# Designing a minibinder against ribosomal protein uL13

The target is uL13, a protein of the large ribosomal subunit. Its site is a largely helical surface, with a short stretch of strand and several loops, where lysines and arginines mix with polar and nonpolar residues.

Target sequence: MVTVIDADGLLLGRMASIVAQRALAGEEIAIVNVEKAIVSGNKAQVLANYTTKRERGSREGGPFFPRRPDHIVKRTIRGMLPYKRERGIAAFKRIKTYIGVPMEFTGMETETLEAAHVDRLGNTRYVTIGAISNNLGAKY

Starting binder: MRKMLKKFIEILEKMDISNFSDKQKVQEFFEKINDRILDDIDLSEEQYIEKIEIYAFLEDLGEFNEEAKKKIISFLEKLLEEQ

Structure prediction before any mutation:
């Protein structure tokens, strides 16, 4: 049984924390429209922060910080999981992220996460994951 | 562990988080704390939930404020008392 979450208008950090906890509890989760998820803050500052994340990853010899929206969201969730533990690895495998809505989820009921929705915070400045991805040079 | 936690708490208490670069430094410090200390501890479910909430705040630096900073300090102080 797969829970389908619509990421449109959801704050990345809050969405990721909710998904991480639910995946640890055993839920299988698909997140769609991930390019429409948002990060709060001034556009120039947010874009610079993600550029720094990518540069830092390259210097440390680990995997590059991803450029694609779906990989960015999945990496953020991974950081919130106890990934050194078997239960964290298993939870991570339960989570799939998608740009747009793939065909296999057409017609399925989607869930929004009210607690993560931008409308609840009154914040008027944000940047979409899609915009961040484009700034990092992604082609998708 | 205790010395590192005390040092991170002292640094955090002195940070002025009104500018974005100091918010980024808090993000970096917490990643270091997690990599060096928290990943090696069996956190209780309550402690794990607190840690995730902190990461949620740190992922949205535009929403990061003094309340979030206080939550980080409180989390670290609780860990220090339990050691």
């Amino acid at each position: 049984m797969v829970t389908v979450i619509d990421a449109d208008g959801l704050l990345l950090g809050r969405m990721a924390s909710i998904v991480a906890q639910r995946a640890l509890a055993g839920e299988e989760i698909a997140i769609v429209n991930v390019e429409k998820a948002i990060v709060s803050g001034n556009k120039a500052q947010v874009l610079a922060n993600y550029t720094t994340k990518r540069e830092r990853g390259s210097r440390e010899g680990g995997p590059f910080f991803p450029r694609r929206p779906d990989h960015i969201v999945k990496r953020t969730i991974r950081g919130m999981l106890p990934y050194k533990r078997e239960r964290g690895i298993a939870a991570f495998k339960r989570i799939k992220t998608y740009i747009g809505v793939p065909m296999e989820f057409t017609g399925m009921e989607t869930e929004t996460l009210e607690a993560a929705h931008v409308d609840r915070l009154g914040n008027t400045r944000y940047v979409t994951i899609g915009a961040i991805s484009n700034n990092l040079g992604a082609k998708y | 562990m205790r010395k590192m936690l005390k040092k991170f708490i002292e640094i955090l208490e002195k940070m002025d988080i009104s500018n974005f670069s100091d918010k980024q430094k808090v993000q970096e410090f917490f990643e270091k704390i997690n990599d060096r200390i928290l990943d090696d501890i069996d956190l209780s479910e309550e402690q794990y939930i607190e840690k995730i909430e902190i990461y949620a705040f740190l992922e949205d630096l535009g929403e990061f404020n003094e309340e979030a900073k206080k939550k980080i300090i409180s989390f670290l102080e609780k860990l220090l008392e339990e050691q």

All structures and shifts in binding here come from computation, and none has been checked by experiment. Each mutant is made from, and compared with, the best design so far, called the template. Residues belong to the binder unless marked as the target's.

## Mutant 1

Q: Gln24, in helix 2, hydrogen-bonds to target Asn49, while Ile49, in helix 3, grazes target Gln21. What follows from changing both to Glu?

A: Predicted affinity falls. Glu24 still rests against target Asn49 but without the hydrogen bond, and Glu49 stays peripheral. Elsewhere, Glu45 loses its salt bridge to target Arg87. Neither change can be blamed alone.

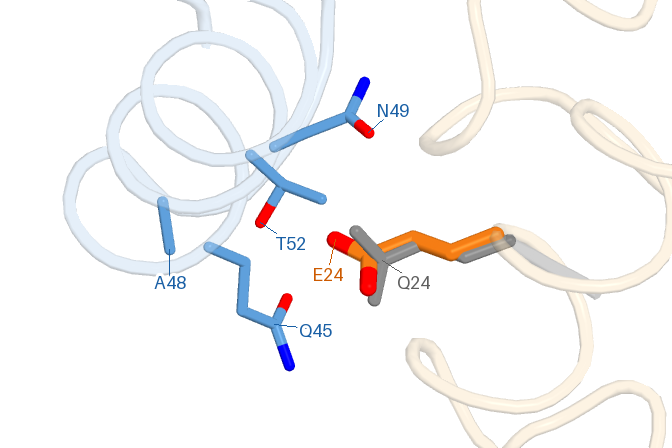
Gln24 (gray) to Glu (orange), with target Gln45, Asn49 and Thr52 in blue. Throughout, dashed lines are the polar contacts of just the one model drawn; a bond that most other predictions lack is treated as absent in the text.

## Mutant 2

Q: Ala56, in helix 3, meets target Arg14. In the following loop, Gly62 hydrogen-bonds backbone to backbone with target Ser40, and Glu63 skims target Ser40 and Leu121. How do Ala56 to Val, Gly62 to Pro and Glu63 to Ser fare?

A: The mutant is a poorer predicted binder. Val56 keeps its contact, Ser63 has no lasting partner, and Pro62 lies against target Gly41. Proline has no amide hydrogen to donate, which may explain why the backbone bond disappears.

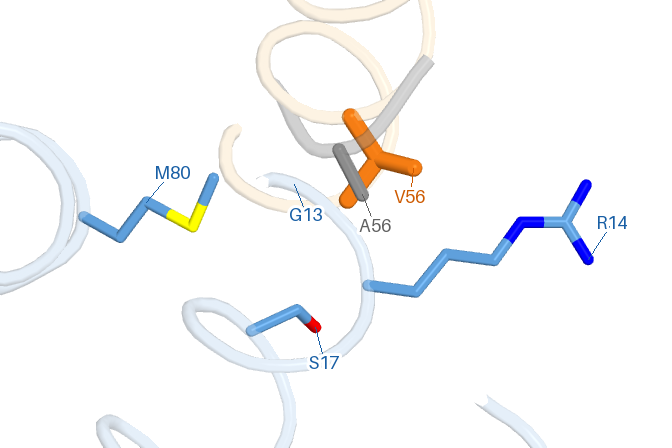
Ala56 to Val, with target Gly13, Arg14 and Ser17.

## Mutant 3

Q: Loop residue Asp60 touches target Leu11 and hydrogen-bonds to the backbone of target Gly13 and Ser40, the latter also Gly62's partner. What about Asp60 to His with Gly62 to Thr?

A: Computed binding goes down sharply. The binder can no longer be placed reliably, so its new contacts are unknown. Perhaps the loop lacks room for larger side chains.

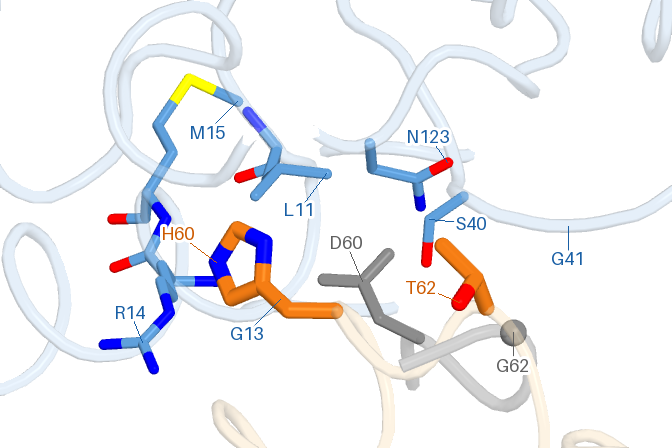
Asp60 to His and Gly62 to Thr, overlaid on the template's pose, with target Leu11, Gly13 and Ser40.

## Mutant 4

Q: Glu63 only brushes target Ser40 and Leu121. What does Glu63 to Tyr do?

A: Predicted affinity is essentially unchanged, and the template stays. The ring settles against target Leu121, and Gln27 gains a hydrogen bond to target Asn49. Extra contact at this edge seems to be worth little.

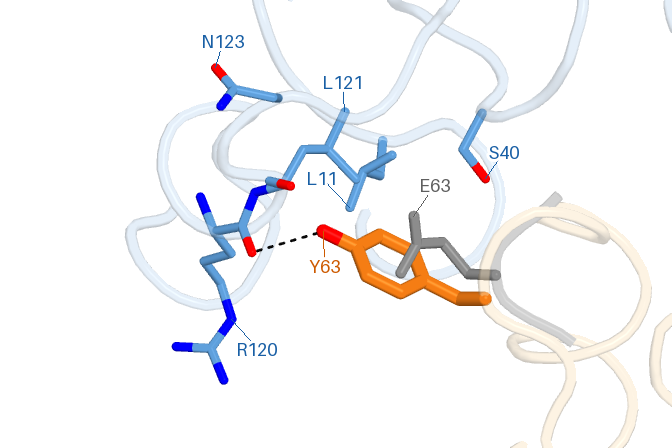
Glu63 to Tyr, with target Ser40, Arg120 and Leu121.

## Mutant 5

Q: Phe20, in helix 2, covers target Gln45 and Asn49. Ile49 grazes target Gln21, and Asp60 holds target Gly13 and Ser40. What comes of Phe20 to Val, Ile49 to Leu and Asp60 to Asn?

A: The mutant is predicted to bind worse. Leu49 fits closer to target Gln21, but Val20 misses target Asn49, and Asn60 retains only the bond to target Ser40. Losing the ring, the charge or both could be responsible.

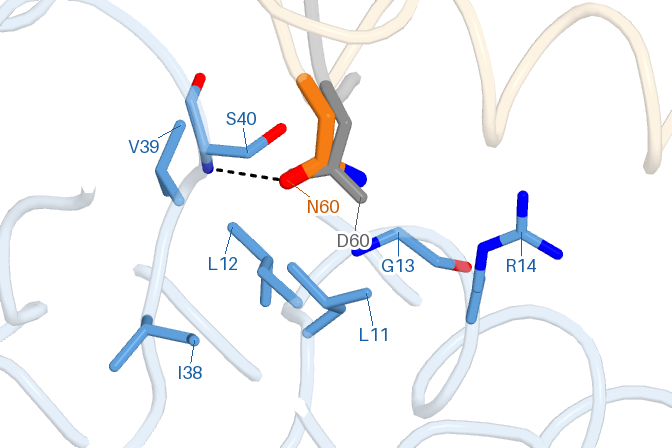
Asp60 to Asn, with target Leu11, Gly13 and Ser40.

## Mutant 6

Q: Gln27, in helix 2, lightly touches target Asn49 and Lys53, and loop residue Asp42 forms a salt bridge with target Arg85. Where do Gln27 to Asn and Asp42 to Arg lead?

A: Computed binding goes down. Neither new residue keeps a stable contact. Asparagine may be too short, and arginine puts a positive charge where an acid complemented the target.

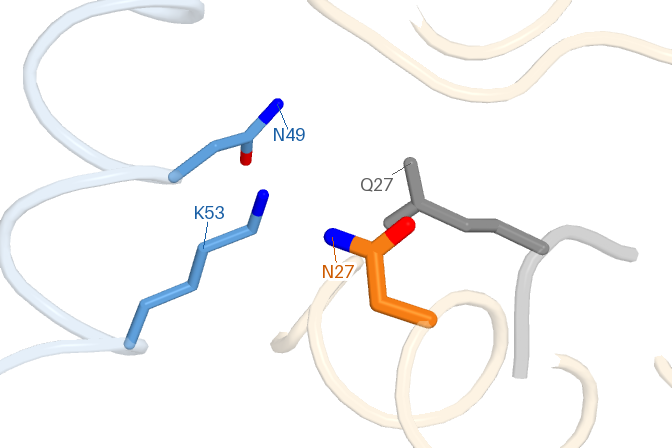
Gln27 to Asn, with target Asn49 and Lys53.

## Mutant 7

Q: Glu59, in helix 3, lies against target Gly13 and Thr76 and hydrogen-bonds to target Tyr50. Phe20 covers target Gln45 and Asn49. What happens with Phe20 to Leu and Glu59 to Pro?

A: Predicted affinity falls. Leu20 makes only glancing contacts, and Pro59 keeps just target Gly13. Both positions lose packing, and proline may also disturb the helix.

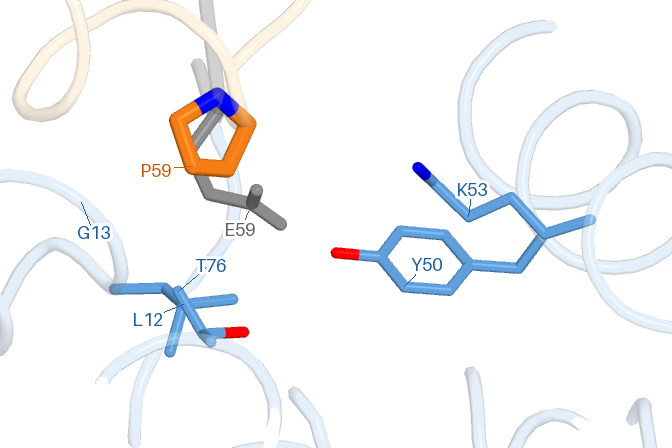
Glu59 to Pro, with target Gly13, Tyr50 and Thr76.

## Mutant 8

Q: Glu28, in helix 2, hardly reaches target Arg56, while Ile52, in helix 3, sits against target Gln21 and Met80. How do Glu28 to Tyr and Ile52 to Val fare?

A: Predicted affinity rises, and both changes enter the template. Tyr28 lies against target Arg56, Val52 meets target Ser17 and Met80, and Gln27 hydrogen-bonds to target Asn49. Aromatic rings pair well with arginine, though the smaller valine may contribute too.

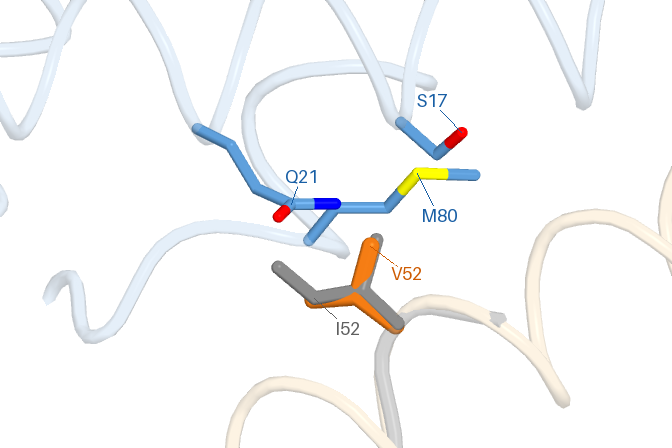
Ile52 to Val, with target Ser17, Gln21 and Met80.

## Mutant 9

Q: In this template, Glu59 rests on target Gly13 and Thr76. What does Glu59 to Arg do?

A: It gives a poorer predicted binder. Arg59 keeps both contacts but brings its positive charge close to target Lys53. Since this is the only change, repulsion is a likely cause.

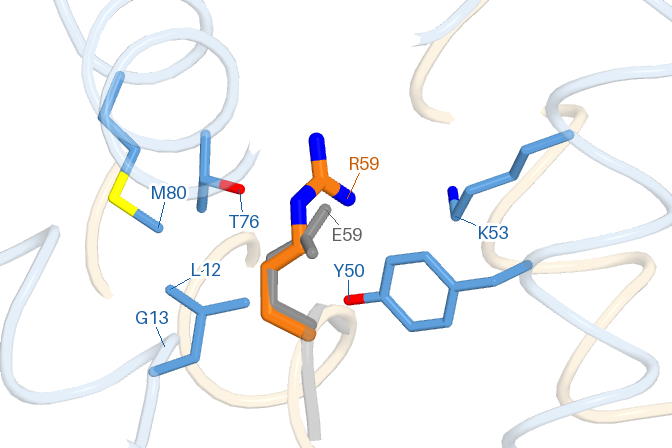
Glu59 to Arg, with target Gly13, Lys53 and Thr76.

## Mutant 10

Q: Phe20 contacts target Gln45 and Asn49, Tyr28 contacts target Arg56, and loop residue Leu61 skims target Ser40 and Asn49. What follows from Phe20 to Tyr, Tyr28 to Trp and Leu61 to Tyr?

A: Computed binding goes down. Tyr20 trades target Asn49 for target Ala48, Trp28 keeps its partner, and Tyr61 presses on target Ser40 and Leu121. The larger rings may shift helix 2, since Gln27 loses its hydrogen bonds and Glu31 its salt bridge to target Lys53.

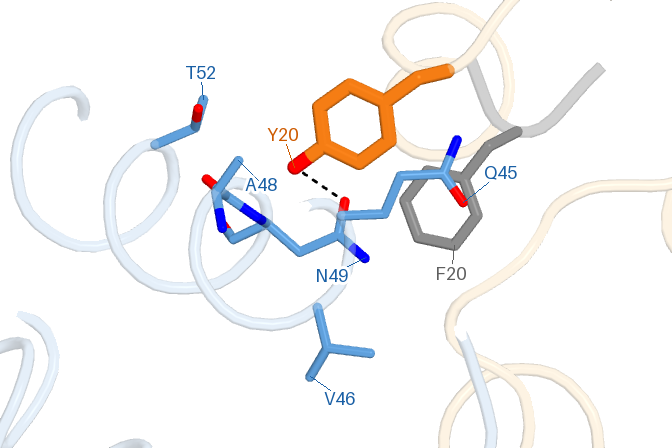
Phe20 to Tyr, with target Gln45, Ala48 and Asn49.

## Mutant 11

Q: Asp60 touches target Leu11 and bonds to the backbone of target Ser40, which Leu61 brushes. What about Asp60 to Ile with Leu61 to Thr?

A: The mutant is predicted to bind far worse. Ile60 meets target Gly13 and Arg14 and bonds to target Ser40 through its own backbone. Thr61 stays marginal, and Gln27 loses its hydrogen bonds. A nonpolar side chain probably cannot anchor the loop as aspartate does.

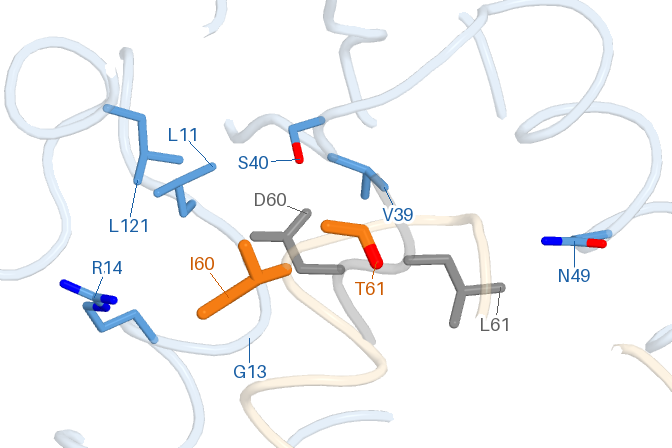
Asp60 to Ile and Leu61 to Thr, with target Gly13, Arg14 and Ser40.

## Mutant 12

Q: Along helix 3, Tyr48 touches target Leu24 and Pro82 and bonds to the backbone of target Met80. Glu53 pairs with target Arg14, and Glu59 meets target Gly13 and Thr76. Where do Tyr48 to Gln, Glu53 to Tyr and Glu59 to Phe lead?

A: Predicted affinity falls. Gln48 preserves the tyrosine's contacts, but Tyr53 gives up the salt bridge and Phe59 keeps only target Thr76. Removing acids that face a basic surface is a plausible cost.

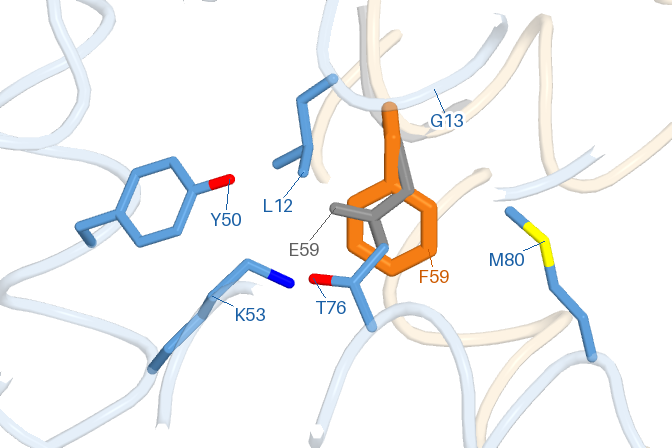
Glu59 to Phe, with target Gly13, Lys53 and Thr76.

## Mutant 13

Q: Tyr55, in helix 3, leans on target Met80. What does Tyr55 to Lys do?

A: Computed binding goes up, and Lys55 joins the template. It lies along target Gly79 and Met80 and hydrogen-bonds to that glycine's backbone. Its carbon chain apparently replaces the ring's packing while its amine reaches a carbonyl.

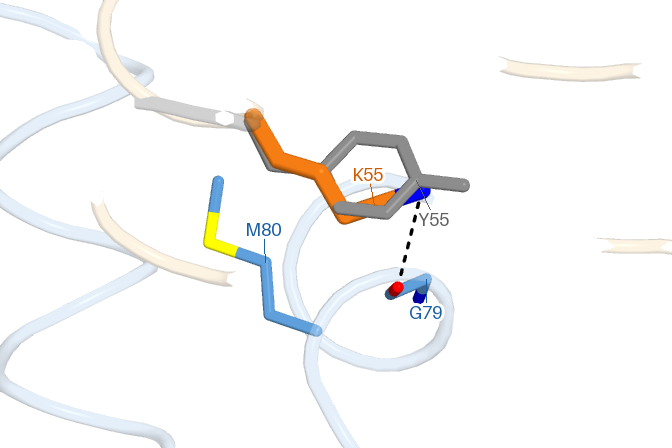
Tyr55 to Lys, with target Gly79 and Met80.

## Mutant 14

Q: Gln24 hydrogen-bonds to target Asn49, Val52 touches target Met80, and Gly62 pairs with the backbone of target Ser40. What comes of Gln24 to Leu, Val52 to Thr and Gly62 to Gln?

A: This is a far poorer predicted binder. Leu24 keeps its packing without the hydrogen bond, while Thr52 adds a bond to target Gln21. Gln62 rests on target Gly41 and loses the backbone pairing, as proline did. That suggests the loop needs glycine's small size or flexibility, though the other changes may share the blame.

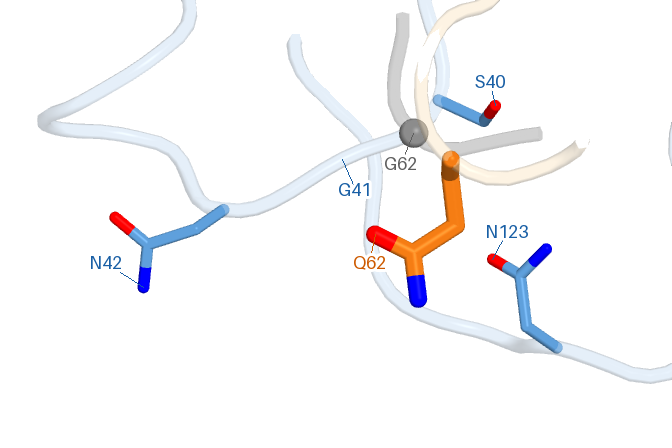
Gly62 to Gln, with target Ser40 and Gly41.

## Mutant 15

Q: In helix 2, Gln24 bonds to target Asn49 and Asp39 rests on target Lys84. Lys51, in helix 3, has no regular partner. How do Gln24 to Met, Asp39 to Asn and Lys51 to Phe fare?

A: Predicted affinity rises sharply, and all three enter the template. Met24 spans target Asn49 and Thr52, and Phe51 just grazes target Gly79 and Met80. Asn39 nestles against target Pro82 and Lys84 and hydrogen-bonds to the backbone of target Tyr83 and Lys84.

Unlike a carboxylate, its amide can donate hydrogen bonds, which may suit this loop, but no change is tested alone. Nearby, Asn34 and Asp35 gain bonds to target Gly79 and Tyr83 respectively, while Lys55 loses its hydrogen bond and Asp40 its salt bridge.

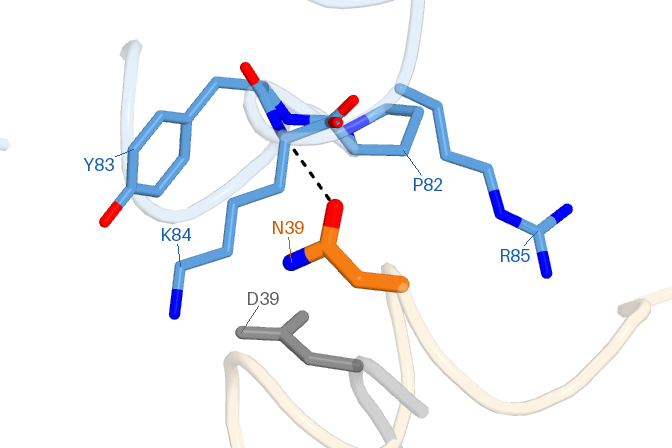
Asp39 to Asn, with target Pro82, Tyr83, Lys84 and Arg85.

## Mutant 16

Q: Val52 now meets target Ser17 and Gln21, Phe57 in the same helix skims target Arg14, and Asp60 hydrogen-bonds to target Ser40. What happens with Val52 to Gln, Phe57 to Gln and Asp60 to Trp?

A: Computed binding goes down steeply. Gln52 bonds to the backbone of target Met80, and Gln57 remains peripheral. Trp60 leaves target Ser40 and only brushes target Gly13. The lost loop anchor is the likeliest cause, in line with the other Asp60 replacements.

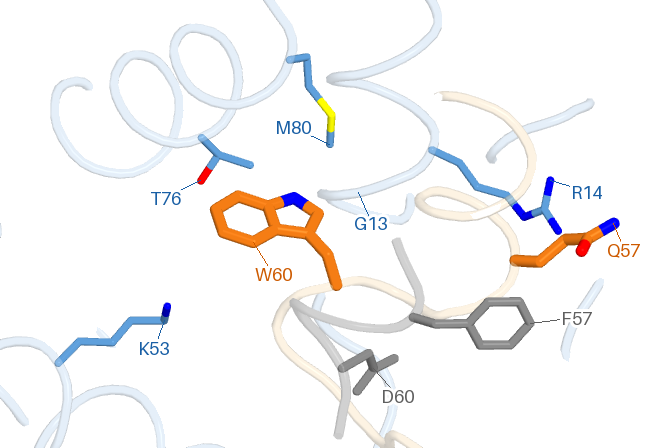
Asp60 to Trp and Phe57 to Gln, with the template overlaid on the new pose, beside target Gly13, Arg14 and Lys53.

## What the target wants

The best design is mutant 15, predicted to bind far better than the start. It carries Gln24 to Met, Glu28 to Tyr, Asp39 to Asn, Lys51 to Phe, Ile52 to Val and Tyr55 to Lys.

Final sequence: MRKMLKKFIEILEKMDISNFSDKMKVQYFFEKINDRILNDIDLSEEQYIEFVEIKAFLEDLGEFNEEAKKKIISFLEKLLEEQ

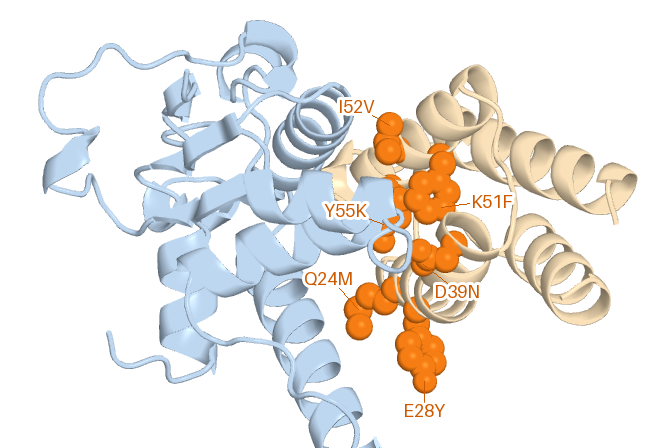
The final complex, with the target pale blue, the binder pale orange and side chains that differ from the start as orange spheres.

The predictions favor a loop with a small acid at 60 and glycine at 62, both bonded to target Ser40. Every mutant replacing either is a poorer predicted binder, although each also carries other changes.

On helix 2, they favor keeping Phe20 against target Gln45, with flexible, nonpolar Met24 over target Asn49 and Thr52, aromatic Tyr28 on target Arg56, and the amide of Asn39 at the backbone of target Tyr83 and Lys84. On helix 3, they favor compact Val52 near target Ser17 and Gln21, and long Lys55 across target Met80. Of these choices, only Lys55 is tested on its own.

Acids appear to suit the target's basic residues, with Glu31 and Glu59 near target Lys53 and Asp42 at target Arg85. The predictions argue against positive charge at 59 and, less directly, at 42, against proline at 59 or 62, and against bulky side chains at 60 or 62.